Nanobody designs against Sphingomonas 5-formyltetrahydrofolate cyclo-ligase

Target sequence: ARRVLDHITPGAVVALYHALPDELDPAPLAGILAARGHALALPQVAPDHVTMRFVAWQPGDPLIRAEFGLLHPAAGHEVAPTIVLTPLVGFDRAGRRVGQGAGHYDRAFAALPGAVRIGYAWSVQETDAVPHDPWDVGLHAIVTEREWIGVETVA

Starting nanobody: QVQLVESGGGVVQAGGSLRLSCAASGSISGFNRVAWYRQAPGNVRRLVAAIWVTLGITNYEDSVRGRFTISRDNAENTVSLQMNSLKPEDTAIYYCNVVKPDGSRYTQKSSWGQGTQVTVSS

The predicted pose of the binder on its target:
């Protein structure tokens, strides 16, 4: 999984997330990406509790606690990521996902049609088929501890 | 203000080939995504093929996979769609589309060409 991300174009902005206990933790990947000179970001839900933005961040920058145990950078400017690592509850090989429920990533993806959408997940989170609506935004790939799963047709 | 000009459309017999080209006013190496869409009569505009530049990921509508190839050429500043084994159902107006940062670094902006007609006769 990490090996495929090693081919990221210079100047990429990679959005990660602060992992909850059951999520695959992207922190080790963040160190690798930062060492290669890529800009990083973490999500922050705005005061309206609907809008999610991405805030520039580097490993070691201070974080502050938000609702539901989520952490985001204490300071930093908003950025538009070109790659978004996406946490999820479940996924299928067609790039469908079930998230934590609030729809923040789906709304963020609508504002970032040029961003690569990568599910970052444990292999055990795979299911045979995730139910979907026609307007759900699919993933371009899923990266697990075992493999890179490229999605042939992404909505 | 990216301006896009499509070319290469026309009338072709089923089984034939066409190559569409899209010239951009800005450097295509600075775009996040380049794409071709099409709109058949009476239908909505649909994605045909796209390249997400950051990882070089390509995506194709199922009906064109294996027949169409999207490419970009930074030296010529163009996006192309090679269309082989054309079928009457490929008849549509084809639109070039690019996505780039909108200058604020927190959203992205989409720009469209004027479209070029492709007609495939049976």
């Amino acid at each position: 999984a990490r090996r495929v991300l090693d081919h990221i174009t210079p100047g990429a902005v990679v959005a990660l997330y602060h992992a909850l206990p059951d999520e695959l933790d992207p922190a080790p990947l963040a160190g690798i990406l930062a060492a290669r000179g890529h800009a990083l970001a973490l999500p922050q839900v705005a005061p309206d509790h609907v809008t999610m933005r991405f805030v520039a961040w580097q490993p070691g920058d201070p974080l502050i606690r938000a609702e539901f145990g989520l952490l985001h950078p204490a300071a930093g400017h908003e950025v538009a990521p070109t790659i978004v690592l996406t946490p999820l509850v479940g996924f299928d090989r067609a790039g469908r996902r079930v998230g934590q429920g609030a729809g923040h990533y789906d709304r963020a993806f609508a504002a970032l049609p040029g961003a690569v959408r990568i599910g970052y997940a444990w292999s055990v989170q795979e299911t045979d088929a995730v139910p979907h609506d026609p307007w759900d935004v699919g993933l371009h790939a899923i990266v697990t501890e075992r493999e890179w799963i490229g999605v042939e047709t992404v909505a | 203000q990216v301006q896009l000009v499509e070319s290469g459309g026309g009338v072709v017999q089923a089984g034939g080939s066409l190559r569409l080209s899209c010239a951009a006013s800005g450097s295509i190496s600075g775009f996040n995504r380049v794409a071709w869409y099409r709109q058949a009569p009476g239908n909505v505009r649909r994605l045909v093929a796209a390249i997400w530049v950051t990882l070089g990921i390509t995506n194709y509508e199922d009906s064109v996979r294996g027949r169409f190839t999207i490419s970009r050429d930074n030296a010529e500043n163009t996006v192309s769609l090679q269309m082989n084994s054309l079928k009457p159902e490929d008849t549509a107006i084809y639109y070039c589309n690019v996505v780039k940062p909108d200058g604020s670094r927190y959203t992205q902006k989409s720009s469209w060409g004027q479209g070029t007609q492709v007609t495939v006769s049976s």

The site was mostly loops, with some strand and helix. Binder CDR2 lay against target I8, T9, T82, I83, P113 to V116 and H140. CDR3 reached target E78, A80 and A111 to G114, CDR1 touched G114, and the framework met target E152 and T153. Numbering is sequential along each chain, not an antibody scheme.

The structures and effects on binding are model predictions, plausible guesses that were never measured. Each design swapped binder residues in the baseline, the best design up to that point.

1. W52Y+Y106P+Q108Y was predicted to strengthen binding greatly and became the baseline. In CDR2, Y52 kept the tryptophan's packing on target G114, A115, V116 and H140 but lost its hydrogen bond to the P113 backbone, which binder R33 now bonded. In CDR3, P106 added target V79 to the E78 contact. Y108 gave up the glutamine's hydrogen bonds to target A111 and G114, lay against A80, L112, P113 and G114, and bonded the P81 backbone. A ring plausibly suits these small and nonpolar residues, though no swap can be credited alone.

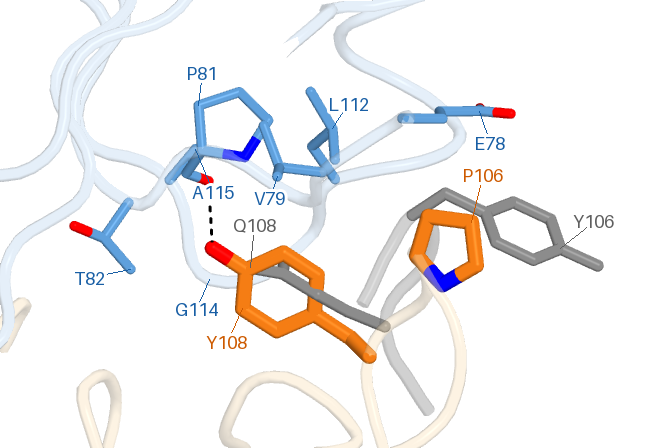
Q108Y and Y106P near target E78, V79, P81, L112 and G114, with old side chains gray, new ones orange and target residues blue. Throughout, dashed lines are the polar contacts of just the one model drawn; only those that persist from model to model count as bonds in the text.

2. T58A+T107D was predicted to bind far more weakly, with no reliable placement on the target. T58 in CDR2 had made no lasting contact, and T107 in CDR3 had only grazed target A80, so the contacts do not explain the loss.

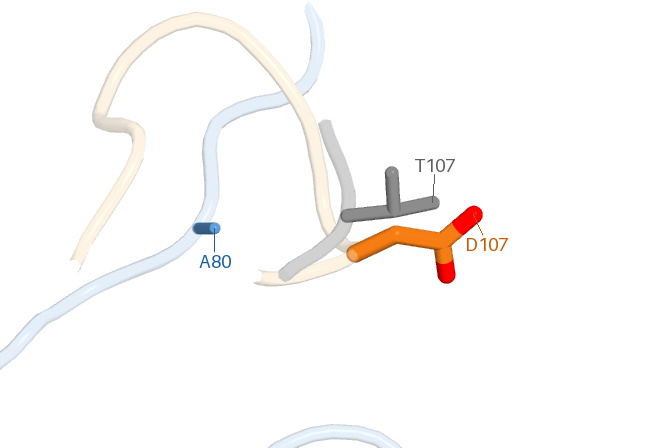
T107D beside target A80.

3. With T54Y+I57W in CDR2, predicted binding weakened sharply. Y54 kept the backbone hydrogen bond to target T9 but left I83 for P10, G11, A12 and T82. W57 added target A141 and G150 to the isoleucine's W148 contact. The binder shifted, pulling Y52 off target G114 and A115 and breaking the bond from binder R33 to target P113. The added bulk seemed to buy new contacts at the expense of central ones.

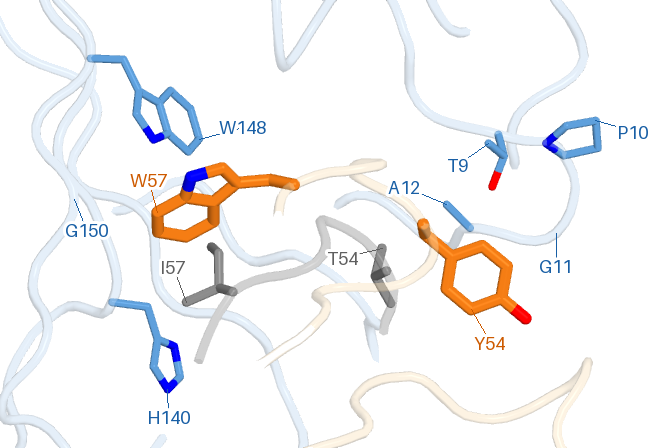
T54Y and I57W with target T9 to A12, H140, W148 and G150.

4. Y52A+L55M was predicted to weaken binding severely and gave no dependable pose. Alanine would leave most of the tyrosine's space against target G114 to V116 and H140 empty. Methionine kept position 55 in CDR2 nonpolar, but may have fitted target I8 and I83 less well than the branched leucine.

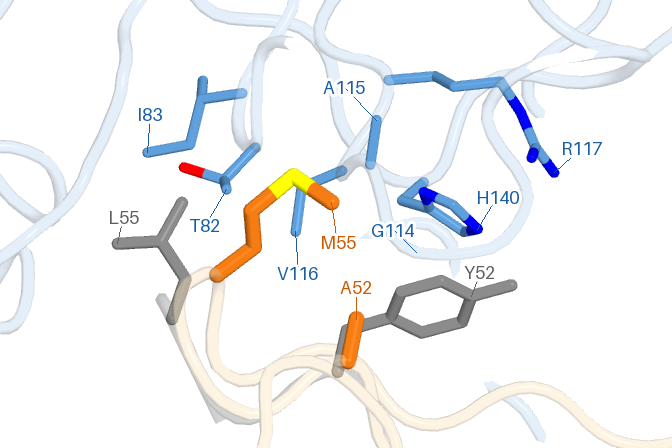
Y52A and L55M, overlaid on the baseline pose, with target I83, G114 to V116 and H140.

5. Much weaker binding was predicted for N32Y+Y108L, which could not be placed with confidence. N32 in CDR1 had rested on target T82 and G114 and bonded the G114 backbone, in a space perhaps too tight for tyrosine. Leucine at 108 lacked both the flat ring and a hydroxyl that could bond target P81.

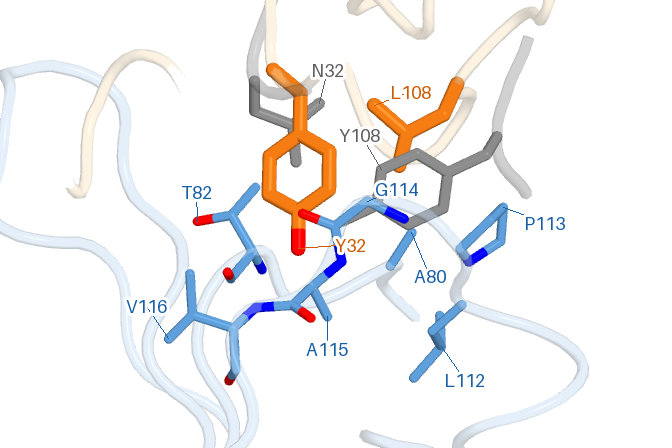
N32Y and Y108L on the baseline pose, near target A80, T82 and L112 to G114.

6. Y52T+N59D was predicted to bind much more weakly, and its position was uncertain. Threonine was probably too short to span target G114 to V116 and H140 as the ring had. N59 in CDR2 had only brushed target H140 and T153, and aspartate might have put an unwelcome charge near target E152.

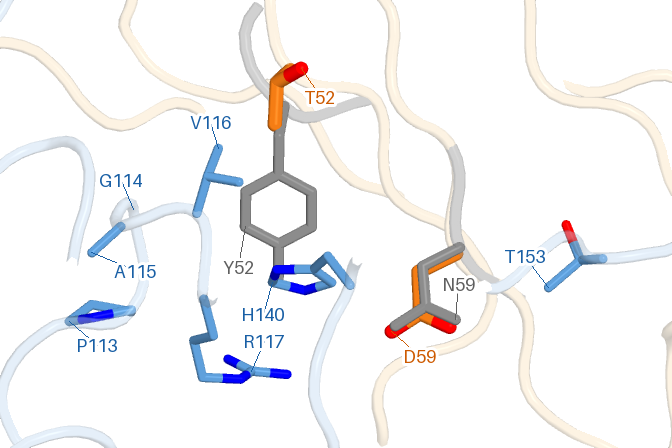
Y52T and N59D, set on the baseline pose, with target G114 to V116, H140 and T153.

7. Y52S+N59V also weakened predicted binding greatly, leaving no clear pose. Serine kept a hydroxyl at 52 but none of the ring's packing surface. Since N59 had been only lightly engaged, the lost ring was the likelier cause.

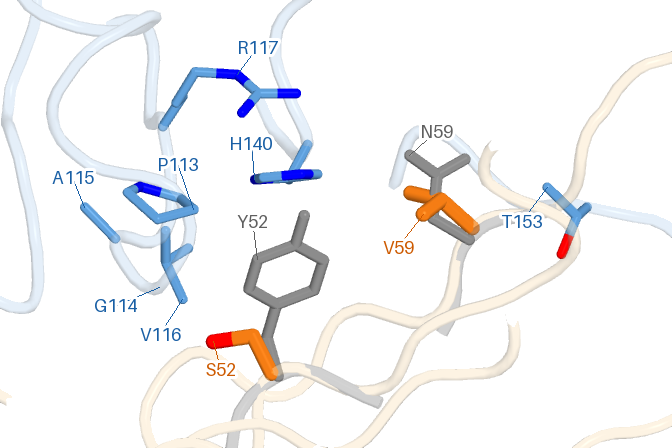
Y52S and N59V on the baseline pose, beside target G114 to V116, H140 and T153.

8. For T58V+Y108S, the prediction was far weaker binding and no settled orientation. Serine could hardly cover target A80 and L112 to G114 or reach the P81 backbone. T58 had no lasting contact, which pointed toward 108, although it had also been swapped in design 2 and an indirect role remained possible.

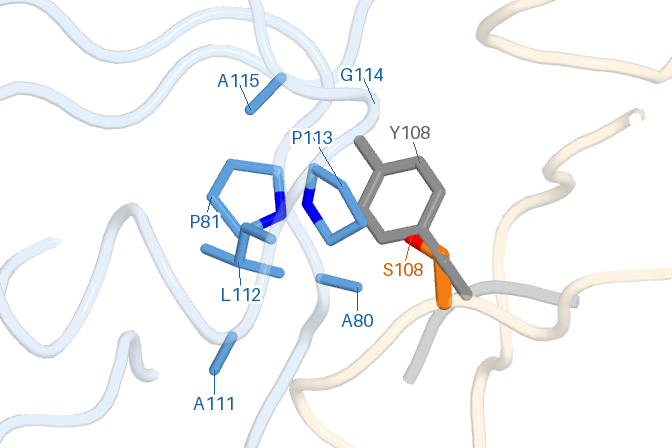
Y108S with target A80, P81 and L112 to G114.

9. T54H+I57D+Y108S was predicted to weaken binding drastically, again without a trustworthy pose. Besides losing the ring at 108, it put a larger residue where T54 had met target T9 and I83. It also replaced the nonpolar I57, which had lain on target W148, with a charge.

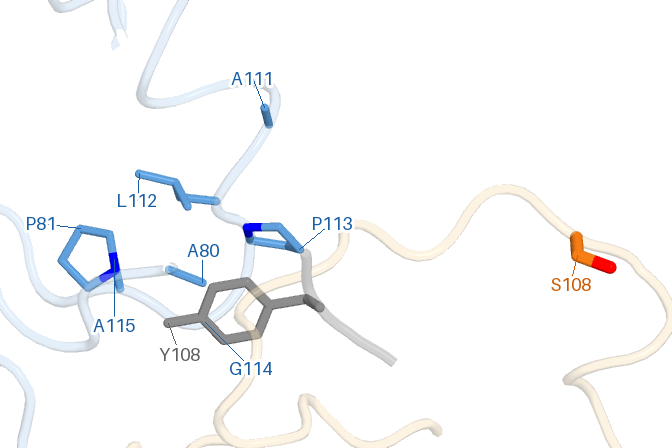
Y108S, overlaid on the baseline pose, with target A80, P81 and L112 to G114.

10. Y52R+T54D+V99P was predicted to bind far more weakly, and no firm pose emerged. Arginine and aspartate brought charges to largely nonpolar spots, at target A115 and V116 and at I83 respectively. V99 in CDR3 had scarcely touched target G114, but proline could have distorted the base of that loop.

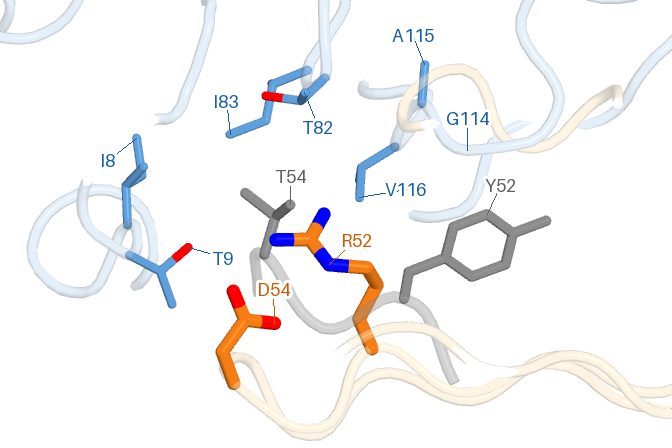
Y52R and T54D on the baseline pose, near target T9, I83 and G114 to V116.

11. Predicted binding fell steeply with Y52I+Y108D, and the placement became unreliable. The two tyrosines had both lain against target G114, which has no side chain and so leaves backbone open to a flat ring. Branched isoleucine and short, charged aspartate probably could not reproduce that fit.

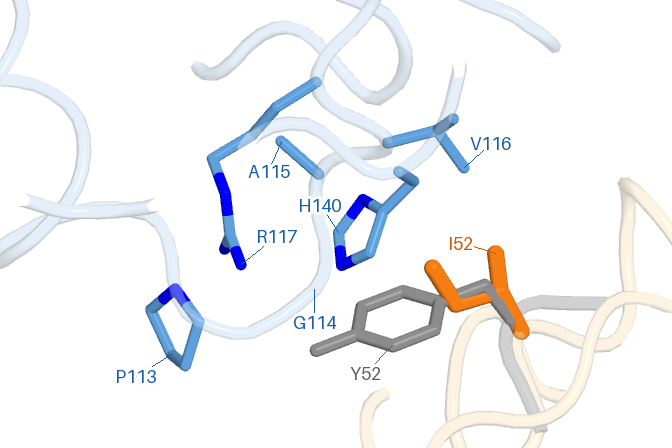
Y52I, set on the baseline pose, with target P113 to V116 and H140.

12. Y52H+T54V+Y108D was predicted to bind much more weakly and had no convincing pose. Histidine offered a smaller, more polar ring to target G114 to V116, and valine kept threonine's shape beside target I83 without its hydroxyl. Aspartate again replaced the ring at 108, so the two milder swaps could not be judged.

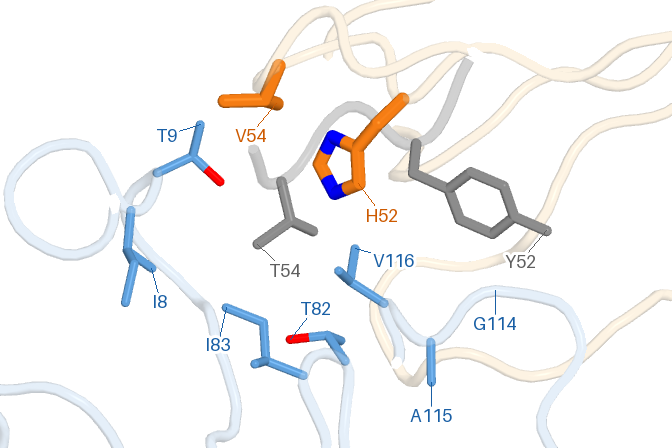
Y52H and T54V on the baseline pose, with target T9, I83 and G114 to V116.

13. P101G+P106L+T107N, all in CDR3, was predicted to weaken binding greatly and left the pose in doubt. P106 had rested on target E78 and V79, while P101 had grazed A80 and T82, and T107 just A80. Removing both prolines may have loosened the loop that presented Y108.

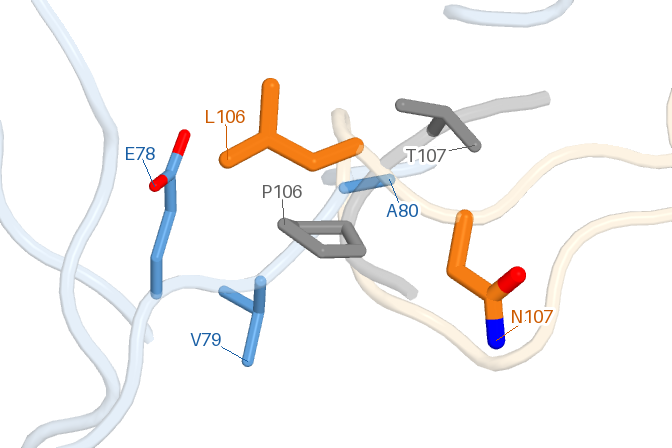
P106L and T107N, overlaid on the baseline pose, beside target E78 to A80.

14. V53T+G56D was predicted to bind more tightly and became the new baseline. Position 53 grazed target T9 before and after, position 56 made no lasting contact either way, and binder R33 lost its bond to target P113. The contacts do not explain the gain. Polar side chains may simply have suited these CDR2 positions or steadied the loop.

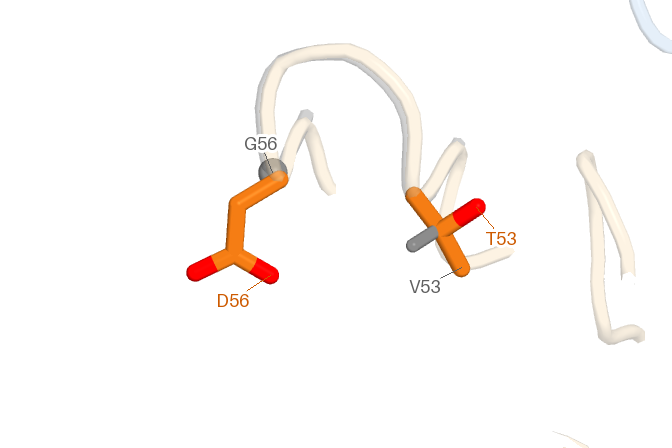
V53T and G56D, with no target residue close enough to be drawn.

15. N59M+P106K was predicted to weaken binding. In the new baseline, N59 hydrogen bonded to the target V151 backbone, and methionine traded that bond for packing on H140 and V151 to V154. K106 touched target E78 without forming a salt bridge and lost V79, while binder R105 gained a backbone bond to target A80. The broader contact apparently did not repay the lost asparagine bond or the proline's fit.

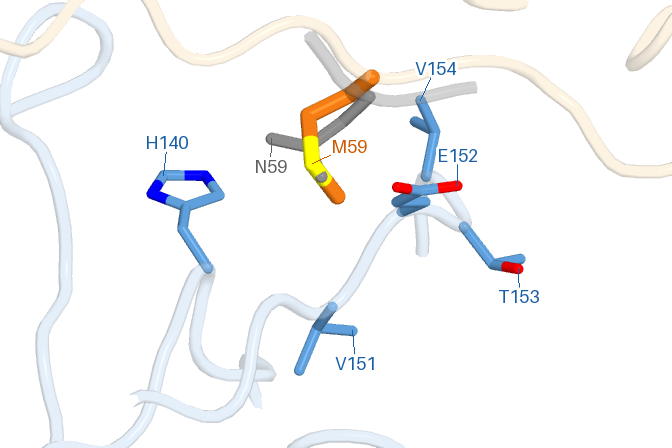
N59M with target H140 and V151 to V154.

16. Far weaker binding was predicted for N32L+L55R, with no secure placement. Leucine removed the small polar group beside target T82 and G114. Arginine put a charge where L55 had nestled against target I8 and I83, a hydrophobic patch unlikely to accommodate it.

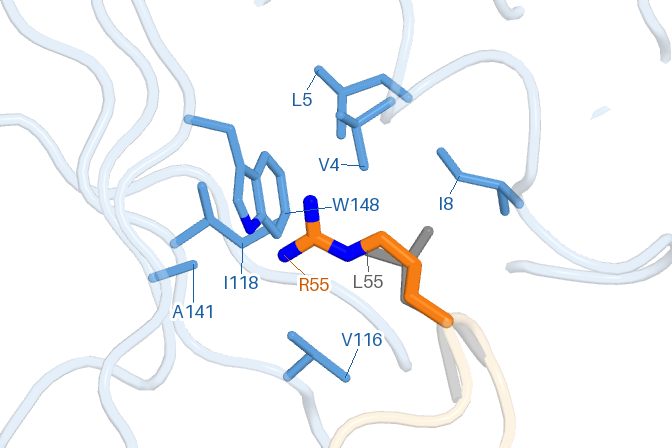
L55R on the baseline pose, near target V4, L5, I8, V116, I118 and W148.

17. Y52D+L55Q+T107A was predicted to weaken binding severely and gave no reliable pose. Y52 had covered target G114 to V116 and, in this baseline, also hydrogen bonded to H140. Aspartate removed its ring, while glutamine brought a polar group to target I8 and I83. T107 had only brushed target A80, so the CDR2 swaps were the likelier causes.

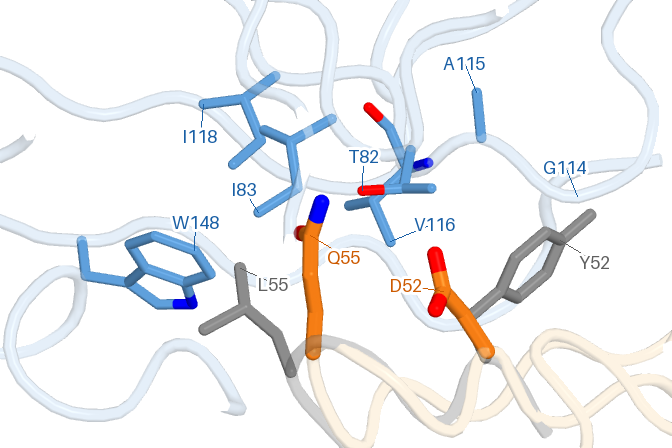
Y52D and L55Q, set on the baseline pose, with target I83, G114 to V116 and I118.

Design 14 was the best overall. It carried W52Y+V53T+G56D+Y106P+Q108Y, had a confidently modelled interface, and was predicted to bind far more tightly than the starting nanobody.

Final nanobody: QVQLVESGGGVVQAGGSLRLSCAASGSISGFNRVAWYRQAPGNVRRLVAAIYTTLDITNYEDSVRGRFTISRDNAENTVSLQMNSLKPEDTAIYYCNVVKPDGSRPTYKSSWGQGTQVTVSS

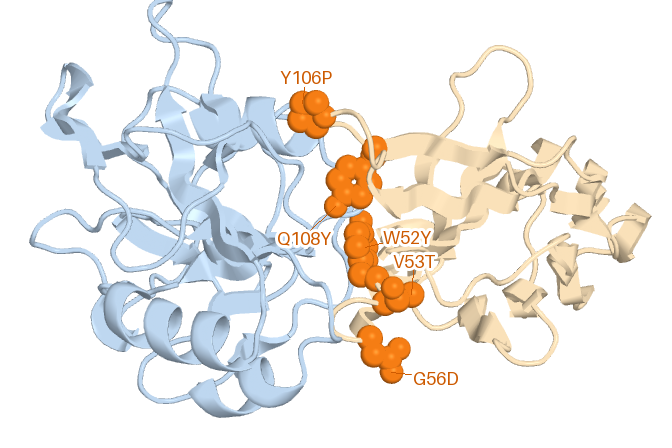
The whole final complex, with the target pale blue, the binder pale orange and side chains that differ from the start as orange spheres.

The predictions favored two binder tyrosines around the target's L112 to V116 stretch: Y52 covering G114 to V116 and bonding H140, and Y108 covering A80 and L112 to G114 and bonding P81. Around them, they favored a small polar N32 by target T82 and G114, a compact T54 bonded to target T9, a hydrophobic L55 on target I8 and I83, and a rigid P106 on target E78 and V79. At the edge, binder N59 bonded the target V151 backbone, while framework Y60 and R65 held target E152 through a backbone bond and a salt bridge. The polar pair T53 and D56 helped for reasons the contacts did not show.

The predictions argued against small, aliphatic or charged replacements for either tyrosine, extra bulk at 32, 54 and 57, polar side chains at 55, and removing the CDR3 prolines. Every design combined swaps, so these preferences for single positions remain inferences.